# Editing a nanobody against a bacterial pathogenicity locus protein

Target, the bacterial pathogenicity locus protein: MPFSKEEKEALIELKGVGPTVIKRFEEIGIHSLEELKQYNAEDIAETVASMLNTTCWKNSPQAKSAINAAISLAKK

Starting nanobody, numbered sequentially along its chain: EVQLVESGGRLVRTGGSLRLSCAASGSTSSINDMGWFRQAPGKEREVVALIHVRVGLTWHADFVKGRFTISRDNAKNTVYLQMNSLKPEDTAVYYCAAIVIRRGKWYWGQGTQVTVSS

The predicted pose of the binder on its target:
Amino acid sequence: MPFSKEEKEALIELKGVGPTVIKRFEEIGIHSLEELKQYNAEDIAETVASMLNTTCWKNSPQAKSAINAAISLAKK
Amino acid sequence: EVQLVESGGRLVRTGGSLRLSCAASGSTSSINDMGWFRQAPGKEREVVALIHVRVGLTWHADFVKGRFTISRDNAKNTVYLQMNSLKPEDTAVYYCAAIVIRRGKWYWGQGTQVTVSS
């Protein structure tokens, strides 16, 4: 199941979290806030970077900040 | 610690069909998704299809839409890629892959060659 409509709406309001970030979560097997909260941003960024065969996500403070914001939302 | 073994790649004619399979073994309980990537000579590796191991949700790249279908059997650790209406541009090495987010890591098989002739 992908993120629910309500979950996507909450996520997209976070700074740096847009449709692309949400798509990346789903592509690596995270499709709910319940799942998201169990991971740290480093692991997620490395997993996405490895999927895309690039270091951009791994080395991006903006990507890590967006992921951390999403995890913080999930833990509320 | 996750081992992936692909099989099924071979030479097929344009318009033909082929089924790839991939068996996962080892520390498989932490796998989030399994799926297929491909890489043609001189091109970047690209995702073809993914399946979420626990719930069975699938994703297919637009370039294979309607032609390829990922599925998983009742054994839970084996995924398939049914490839129909094959085209010469589908010629590539196809890699099975597994995602373990908790390790920030993808695991890869050795690859299986699919060649589509005209």

All structures and binding changes here are computed, not measured.

## 1. Asp33Gly and Gly104Pro

This variant edits the binder's Asp33 in CDR1 and Gly104 in CDR3. Their contacts are unknown because the starting design cannot be placed reliably on the target. Under these edits, predicted binding is worse, so the starting design stays. The variant's placement is also uncertain, leaving no contacts to explain the result.

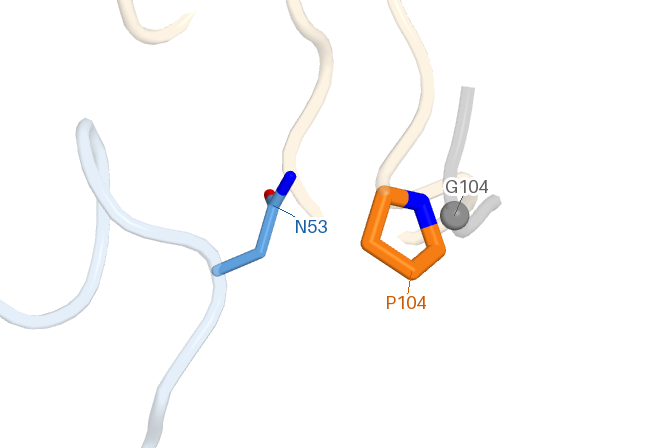
Gly104Pro near target Asn53, with the old binder overlaid on the new pose, the old side chain gray, the new one orange and target residues blue. Each close-up shows one of several predicted models, with close polar atoms joined by dashes; a bond that most other predictions lack is treated as absent in the text.

## 2. Trp106Tyr

The binder's Trp106, in CDR3, likewise has no assignable contacts. The Trp106Tyr variant is predicted to bind better and becomes the best design so far. Tyr106 rests against target Ile28, Ser50 and Met51 and hydrogen-bonds to the Glu27 backbone, while its own backbone bonds to Ser50. A single ring may fit this largely nonpolar patch better than the bulkier indole.

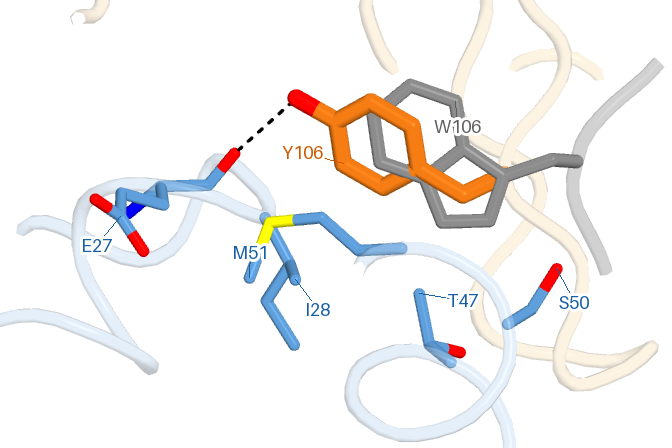
Trp106Tyr with target Glu27, Ile28, Ser50 and Met51.

## 3. Gly104Tyr

The binder's Gly104 grazes target Asp43, Glu46, Thr47 and Ser50. Computed binding for Gly104Tyr is far weaker, so glycine stays. The variant has no dependable pose, perhaps because a large ring cannot fit beside the target helix or because the loop needs glycine's flexibility.

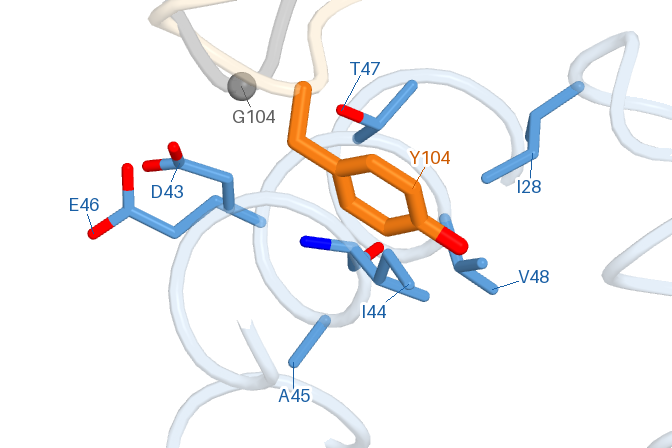
Gly104Tyr overlaid on the earlier pose, near target Asp43, Glu46 and Thr47.

## 4. Asn32Asp and Asp33Asn

In CDR1, Asn32 brushes target Ile28 and Tyr39, and Asp33 brushes Gly29. The predicted effect on affinity is beneficial, and both edits carry forward. Asn33 hydrogen-bonds to the target's Ile28 backbone and sits against Gly29, while Asp32 only grazes Tyr39. Binder Ile101 loses contact with target Asp43. Asparagine can donate a hydrogen bond where aspartate cannot, which may help, but neither edit is tested alone.

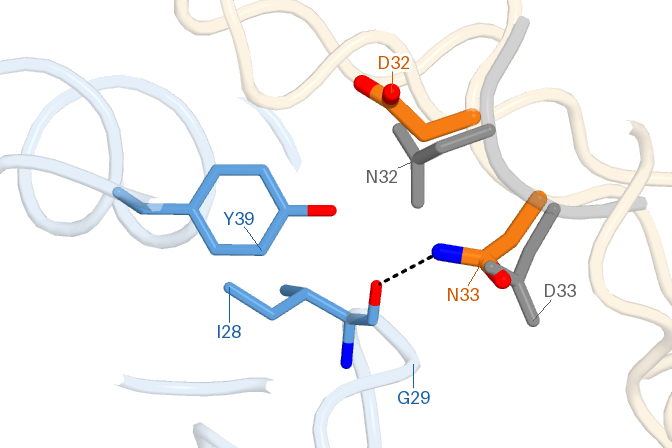
Asn32Asp and Asp33Asn with target Ile28, Gly29 and Tyr39.

## 5. Leu57Asp

Leu57, in CDR2, makes no consistent target contact. Under Leu57Asp, predicted binding is essentially unaffected, and leucine stays. Aspartate finds no lasting partner either, so its charge probably faces solvent.

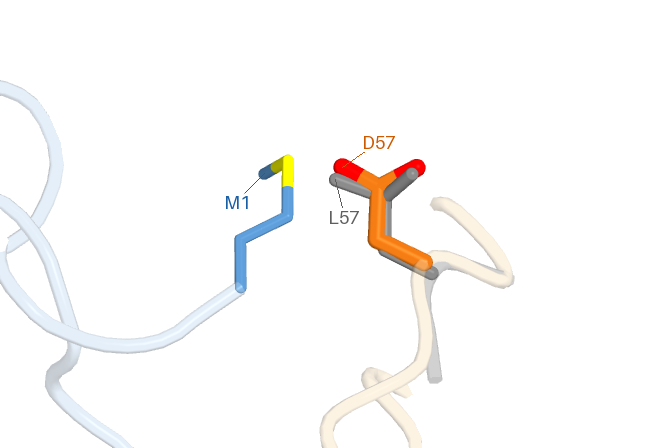
Leu57Asp near target Met1.

## 6. Arg102Gln

Arg102, in CDR3, hydrogen-bonds to target Gln38 and lies against Tyr39. The Arg102Gln variant is modelled as a worse binder than the best design so far and is dropped. Glutamine only skims target Tyr39 and Asp43, suggesting that arginine's reach matters. Binder Asn33 also loses its bond to target Ile28, although binder Ile101 regains contact with Asp43.

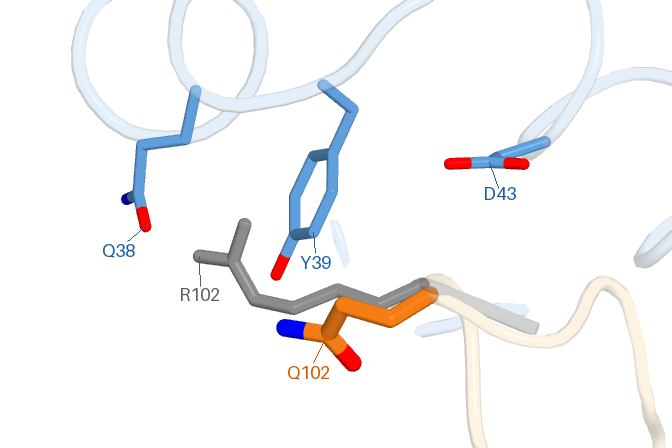
Arg102Gln with target Gln38, Tyr39 and Asp43.

## 7. Lys105Arg

Lys105, in CDR3, lightly touches target Thr47 and Ser50. Computed binding for Lys105Arg is about the same, so lysine stays. Arginine keeps both the charge and the faint contacts, which likely explains the tie.

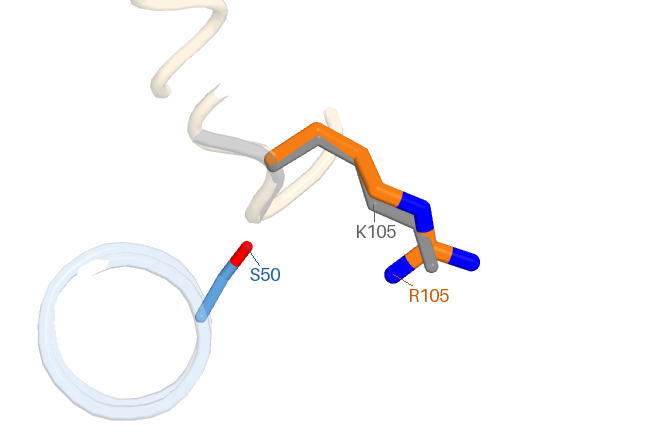
Lys105Arg near target Ser50.

## 8. Leu50His

Leu50, in CDR2, presses against target Glu27. The predicted effect of Leu50His on affinity is strongly detrimental, and the edit is discarded. The binder can no longer be placed reliably. A flat, polar ring may be a poor substitute for an aliphatic side chain here.

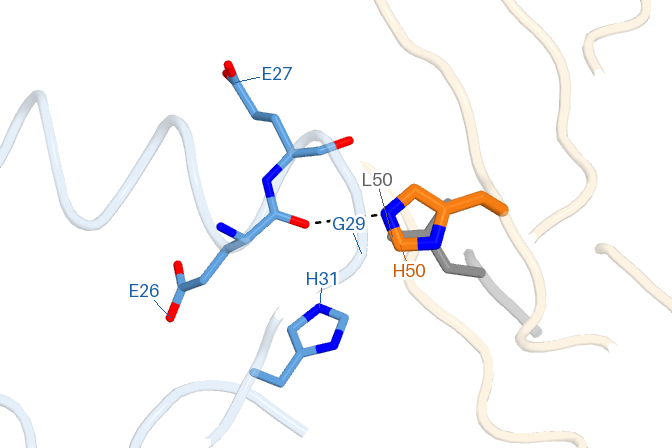
Leu50His with target Glu26, Glu27, Gly29 and His31.

## 9. Asn33Val and Ile101Leu

Binder Asn33 bonds to the target's Ile28 backbone and contacts Gly29. Ile101, in CDR3, nestles against target Ile28, Ile30 and Tyr39, and its backbone bonds to Thr47. Under these edits, predicted binding is far worse, and neither is kept. No trustworthy pose remains. Valine lacks a side-chain hydrogen-bond donor and leucine branches differently from isoleucine, so either or both could be responsible.

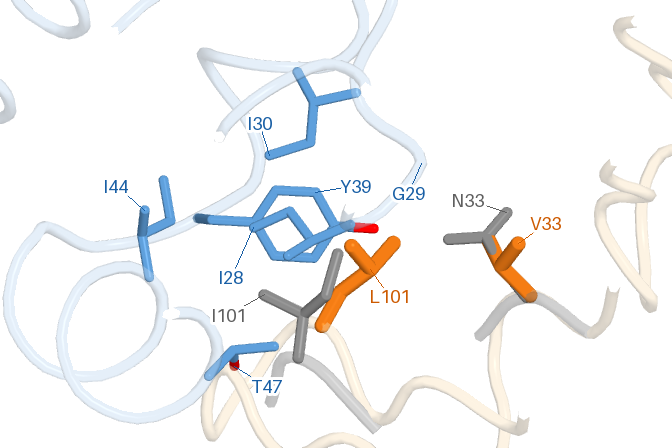
Asn33Val and Ile101Leu overlaid on the earlier pose, near target Ile28, Gly29, Ile30 and Tyr39.

## 10. Leu50Ile

This edit returns to the binder's Leu50, which contacts target Glu27. The Leu50Ile variant is predicted to bind better and becomes the best design so far. Ile50 keeps that contact and adds target Gly29 and His31. Binder Phe37, Trp59 and Ile101 gain contacts with target Glu27, Glu26 and Asp43, respectively, while Trp59 leaves Met1. Branching closer to the backbone, with no added polarity, may let the surfaces settle together more snugly.

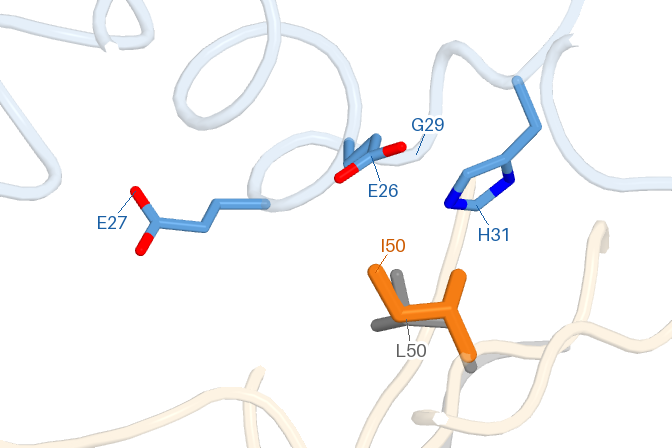
Leu50Ile with target Glu26, Glu27, Gly29 and His31.

## 11. Tyr106Asn

Binder Tyr106 covers target Ile28, Ser50 and Met51, with hydrogen bonds to Ser50 and the Glu27 backbone. The expected effect of Tyr106Asn on affinity is severely detrimental, so tyrosine stays. Asn106 bonds to the target's Thr47 backbone but packs only against Met51. Binder Phe37 and Ile50 lose target Glu27, and binder Ile101 loses Asp43. The new bond apparently cannot replace the ring's broad contact.

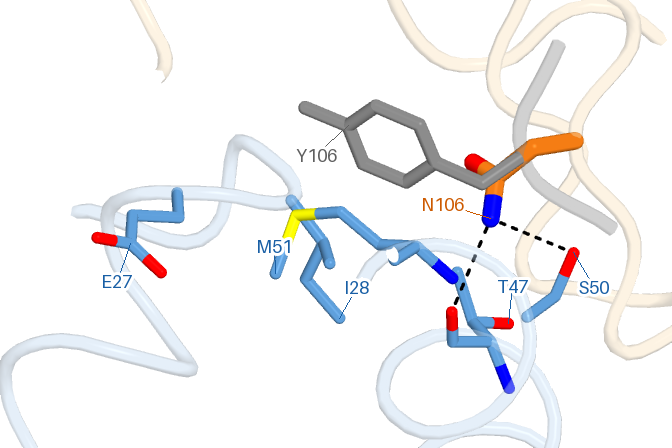
Tyr106Asn with target Glu27, Ile28, Thr47, Ser50 and Met51.

## 12. Tyr106Phe

This edit removes the hydroxyl through which binder Tyr106 bonds to the target's Glu27 backbone. Computed binding is tighter, and Phe106 carries forward. It retains target Ile28, Ser50 and Met51, keeps the backbone bond to Ser50 and adds Thr47, although binder Ile50 loses target Glu27 and Gly29. The six-membered ring seems to be what counts; the hydroxyl's bond may not repay the cost of stripping away its water.

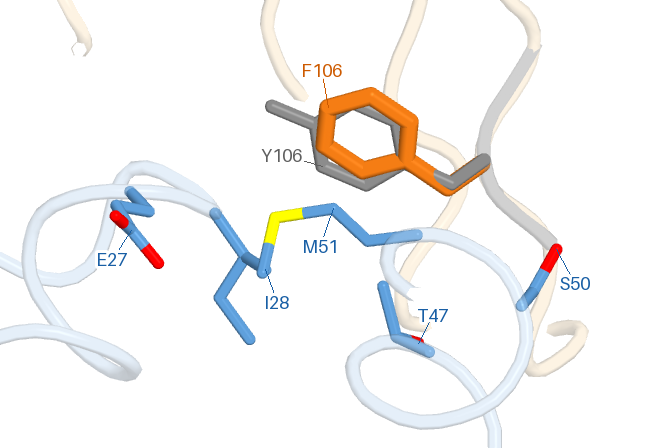
Tyr106Phe with target Glu27, Ile28, Thr47, Ser50 and Met51.

## 13. Val100Ala

Val100, in CDR3, just reaches target Thr47. Under Val100Ala, predicted binding hardly changes, and valine stays. Alanine makes the same glancing contact, suggesting that valine's extra bulk adds little. Binder Trp59 loses target Glu26 at no evident cost.

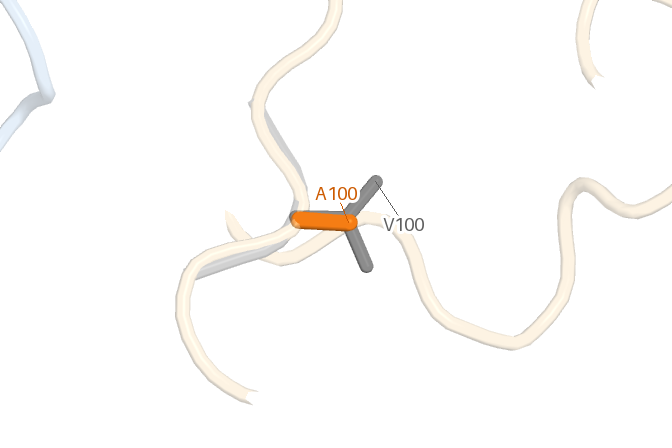
Val100Ala, with no target residue close enough to draw.

## 14. Arg103Leu

Arg103, in CDR3, grazes target Glu46. The Arg103Leu variant is modelled as neither better nor worse than the best design so far, so arginine stays. Leucine grazes the same residue, suggesting that the opposite charges contribute little here.

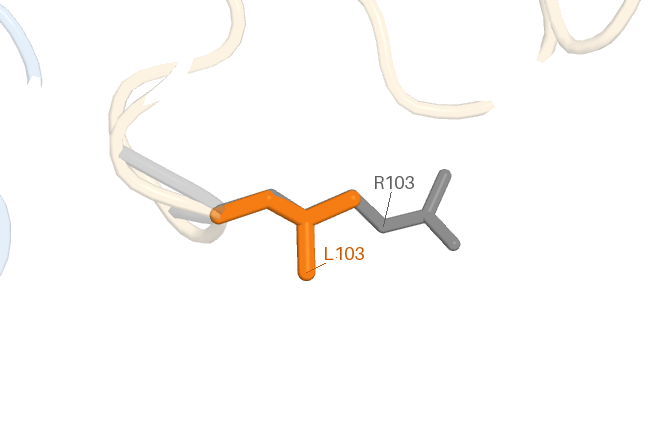
Arg103Leu, with no target residue close enough to draw.

## 15. Leu57Phe

The binder's Leu57 now lightly touches target Met1. No appreciable effect on affinity is expected from Leu57Phe, and leucine stays. The ring does lie against target Met1, Pro2 and His31, so the contacts alone do not explain the tie.

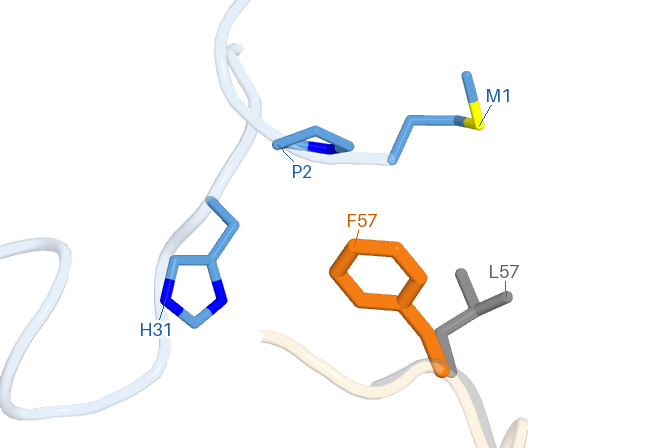
Leu57Phe with target Met1, Pro2 and His31.

## 16. His52Lys and Arg103Leu

His52, in CDR2, contacts and hydrogen-bonds to target His31 and Glu35, while binder Arg103 skims Glu46. Under these edits, predicted binding is about the same, and neither is kept. Lys52 contacts both of histidine's partners, forming a salt bridge with Glu35 and hydrogen bonds to His31 and the target's Gly29 backbone. Leu103 still skims Glu46. Binder Asn33 and Trp59 lose their packing against target Gly29 and Glu26, respectively, possibly offsetting the gains.

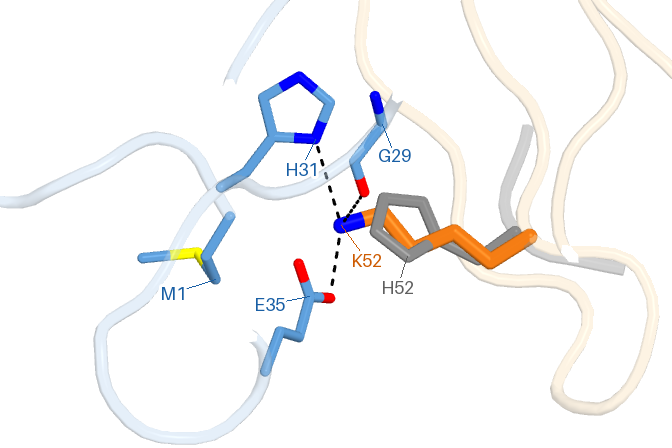
His52Lys with target Gly29, His31 and Glu35.

## 17. Trp59Tyr

Trp59, in CDR2, lies against target Pro2, Glu26 and His31. Computed binding for Trp59Tyr is essentially unaltered, so tryptophan stays. Tyrosine keeps Pro2 and His31 but loses Glu26. Binder Ile50 regains target Glu27 and Gly29, binder Thr58 forms a backbone-to-backbone bond with Met1, and binder Val47 loses Glu27. These shifts plausibly cancel out.

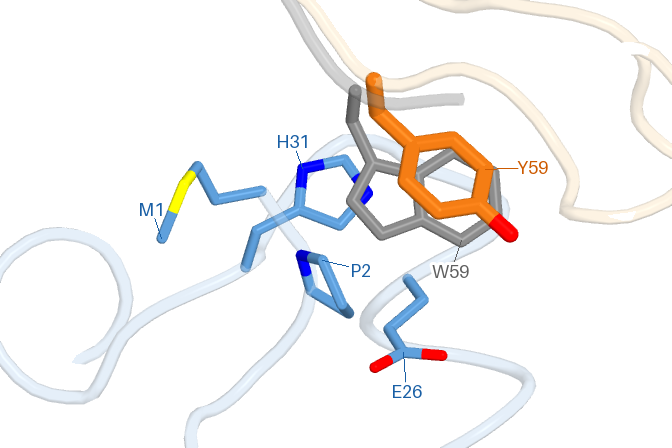
Trp59Tyr with target Met1, Pro2, Glu26 and His31.

## 18. Arg54Gln

Arg54, in CDR2, has no persistent target partner. Arg54Gln is expected to have little effect on affinity, and arginine stays. Glutamine finds no partner either, so this position probably lies outside the interface.

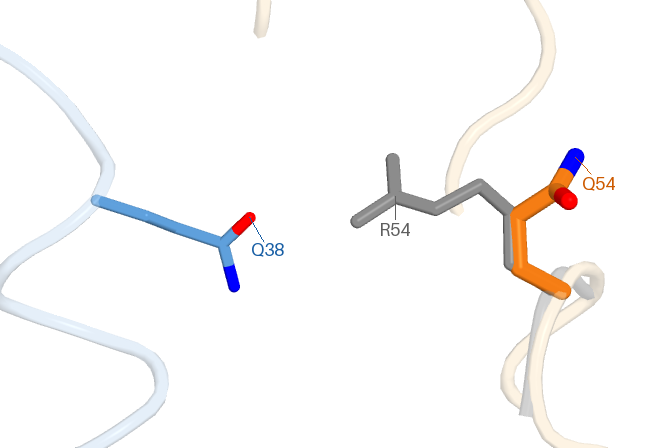
Arg54Gln near target Gln38.

## The final design and what the target wants

The overall best is variant 12, which carries Asn32Asp, Asp33Asn, Leu50Ile and Trp106Phe. It has a confidently modelled interface and is predicted to bind far better than the starting design.

Final sequence: EVQLVESGGRLVRTGGSLRLSCAASGSTSSIDNMGWFRQAPGKEREVVAIIHVRVGLTWHADFVKGRFTISRDNAKNTVYLQMNSLKPEDTAVYYCAAIVIRRGKFYWGQGTQVTVSS

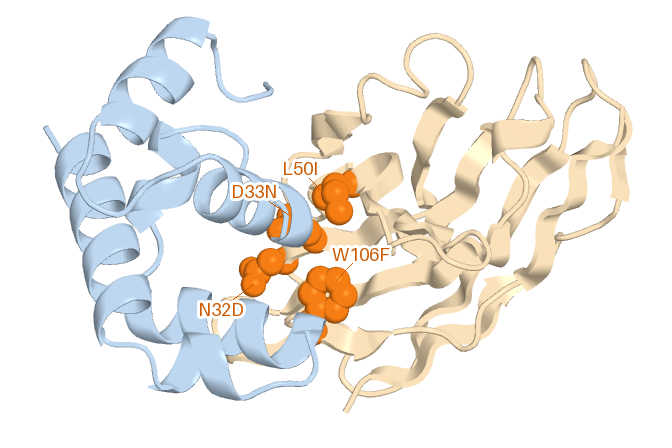
The final complex, with the target pale blue, the binder pale orange and side chains that differ from the start as orange spheres.

The predictions favor a nonpolar CDR3 core. Binder Ile99, Ile101 and Phe106 gather around target Ile28, with Ile101 extending to Ile30, Tyr39, Asp43 and Ile44, and Phe106 to Thr47, Ser50 and Met51. At binder position 106, phenylalanine outperforms tyrosine, which outperforms tryptophan and asparagine.

Around target His31, they favor isoleucine at binder position 50, a hydrogen-bonding histidine or lysine at 52, and an aromatic tryptophan or tyrosine at 59. Polar anchors come from binder Asn33, introduced alongside Asp32 and bonded to the target's Ile28 backbone, and from the long Arg102, which reaches target Gln38. The framework also takes part: Phe37 and Val47 meet target Glu27, and Trp108 bonds to the Met51 backbone.

In the binder, the predictions argue against histidine at 50, glutamine at 102, tyrosine at 104 and asparagine at 106, and against the pairs Asp33Gly with Gly104Pro and Asn33Val with Ile101Leu. The edits tried at peripheral positions 54, 57, 100, 103 and 105 leave predicted binding about the same, even when they add contacts.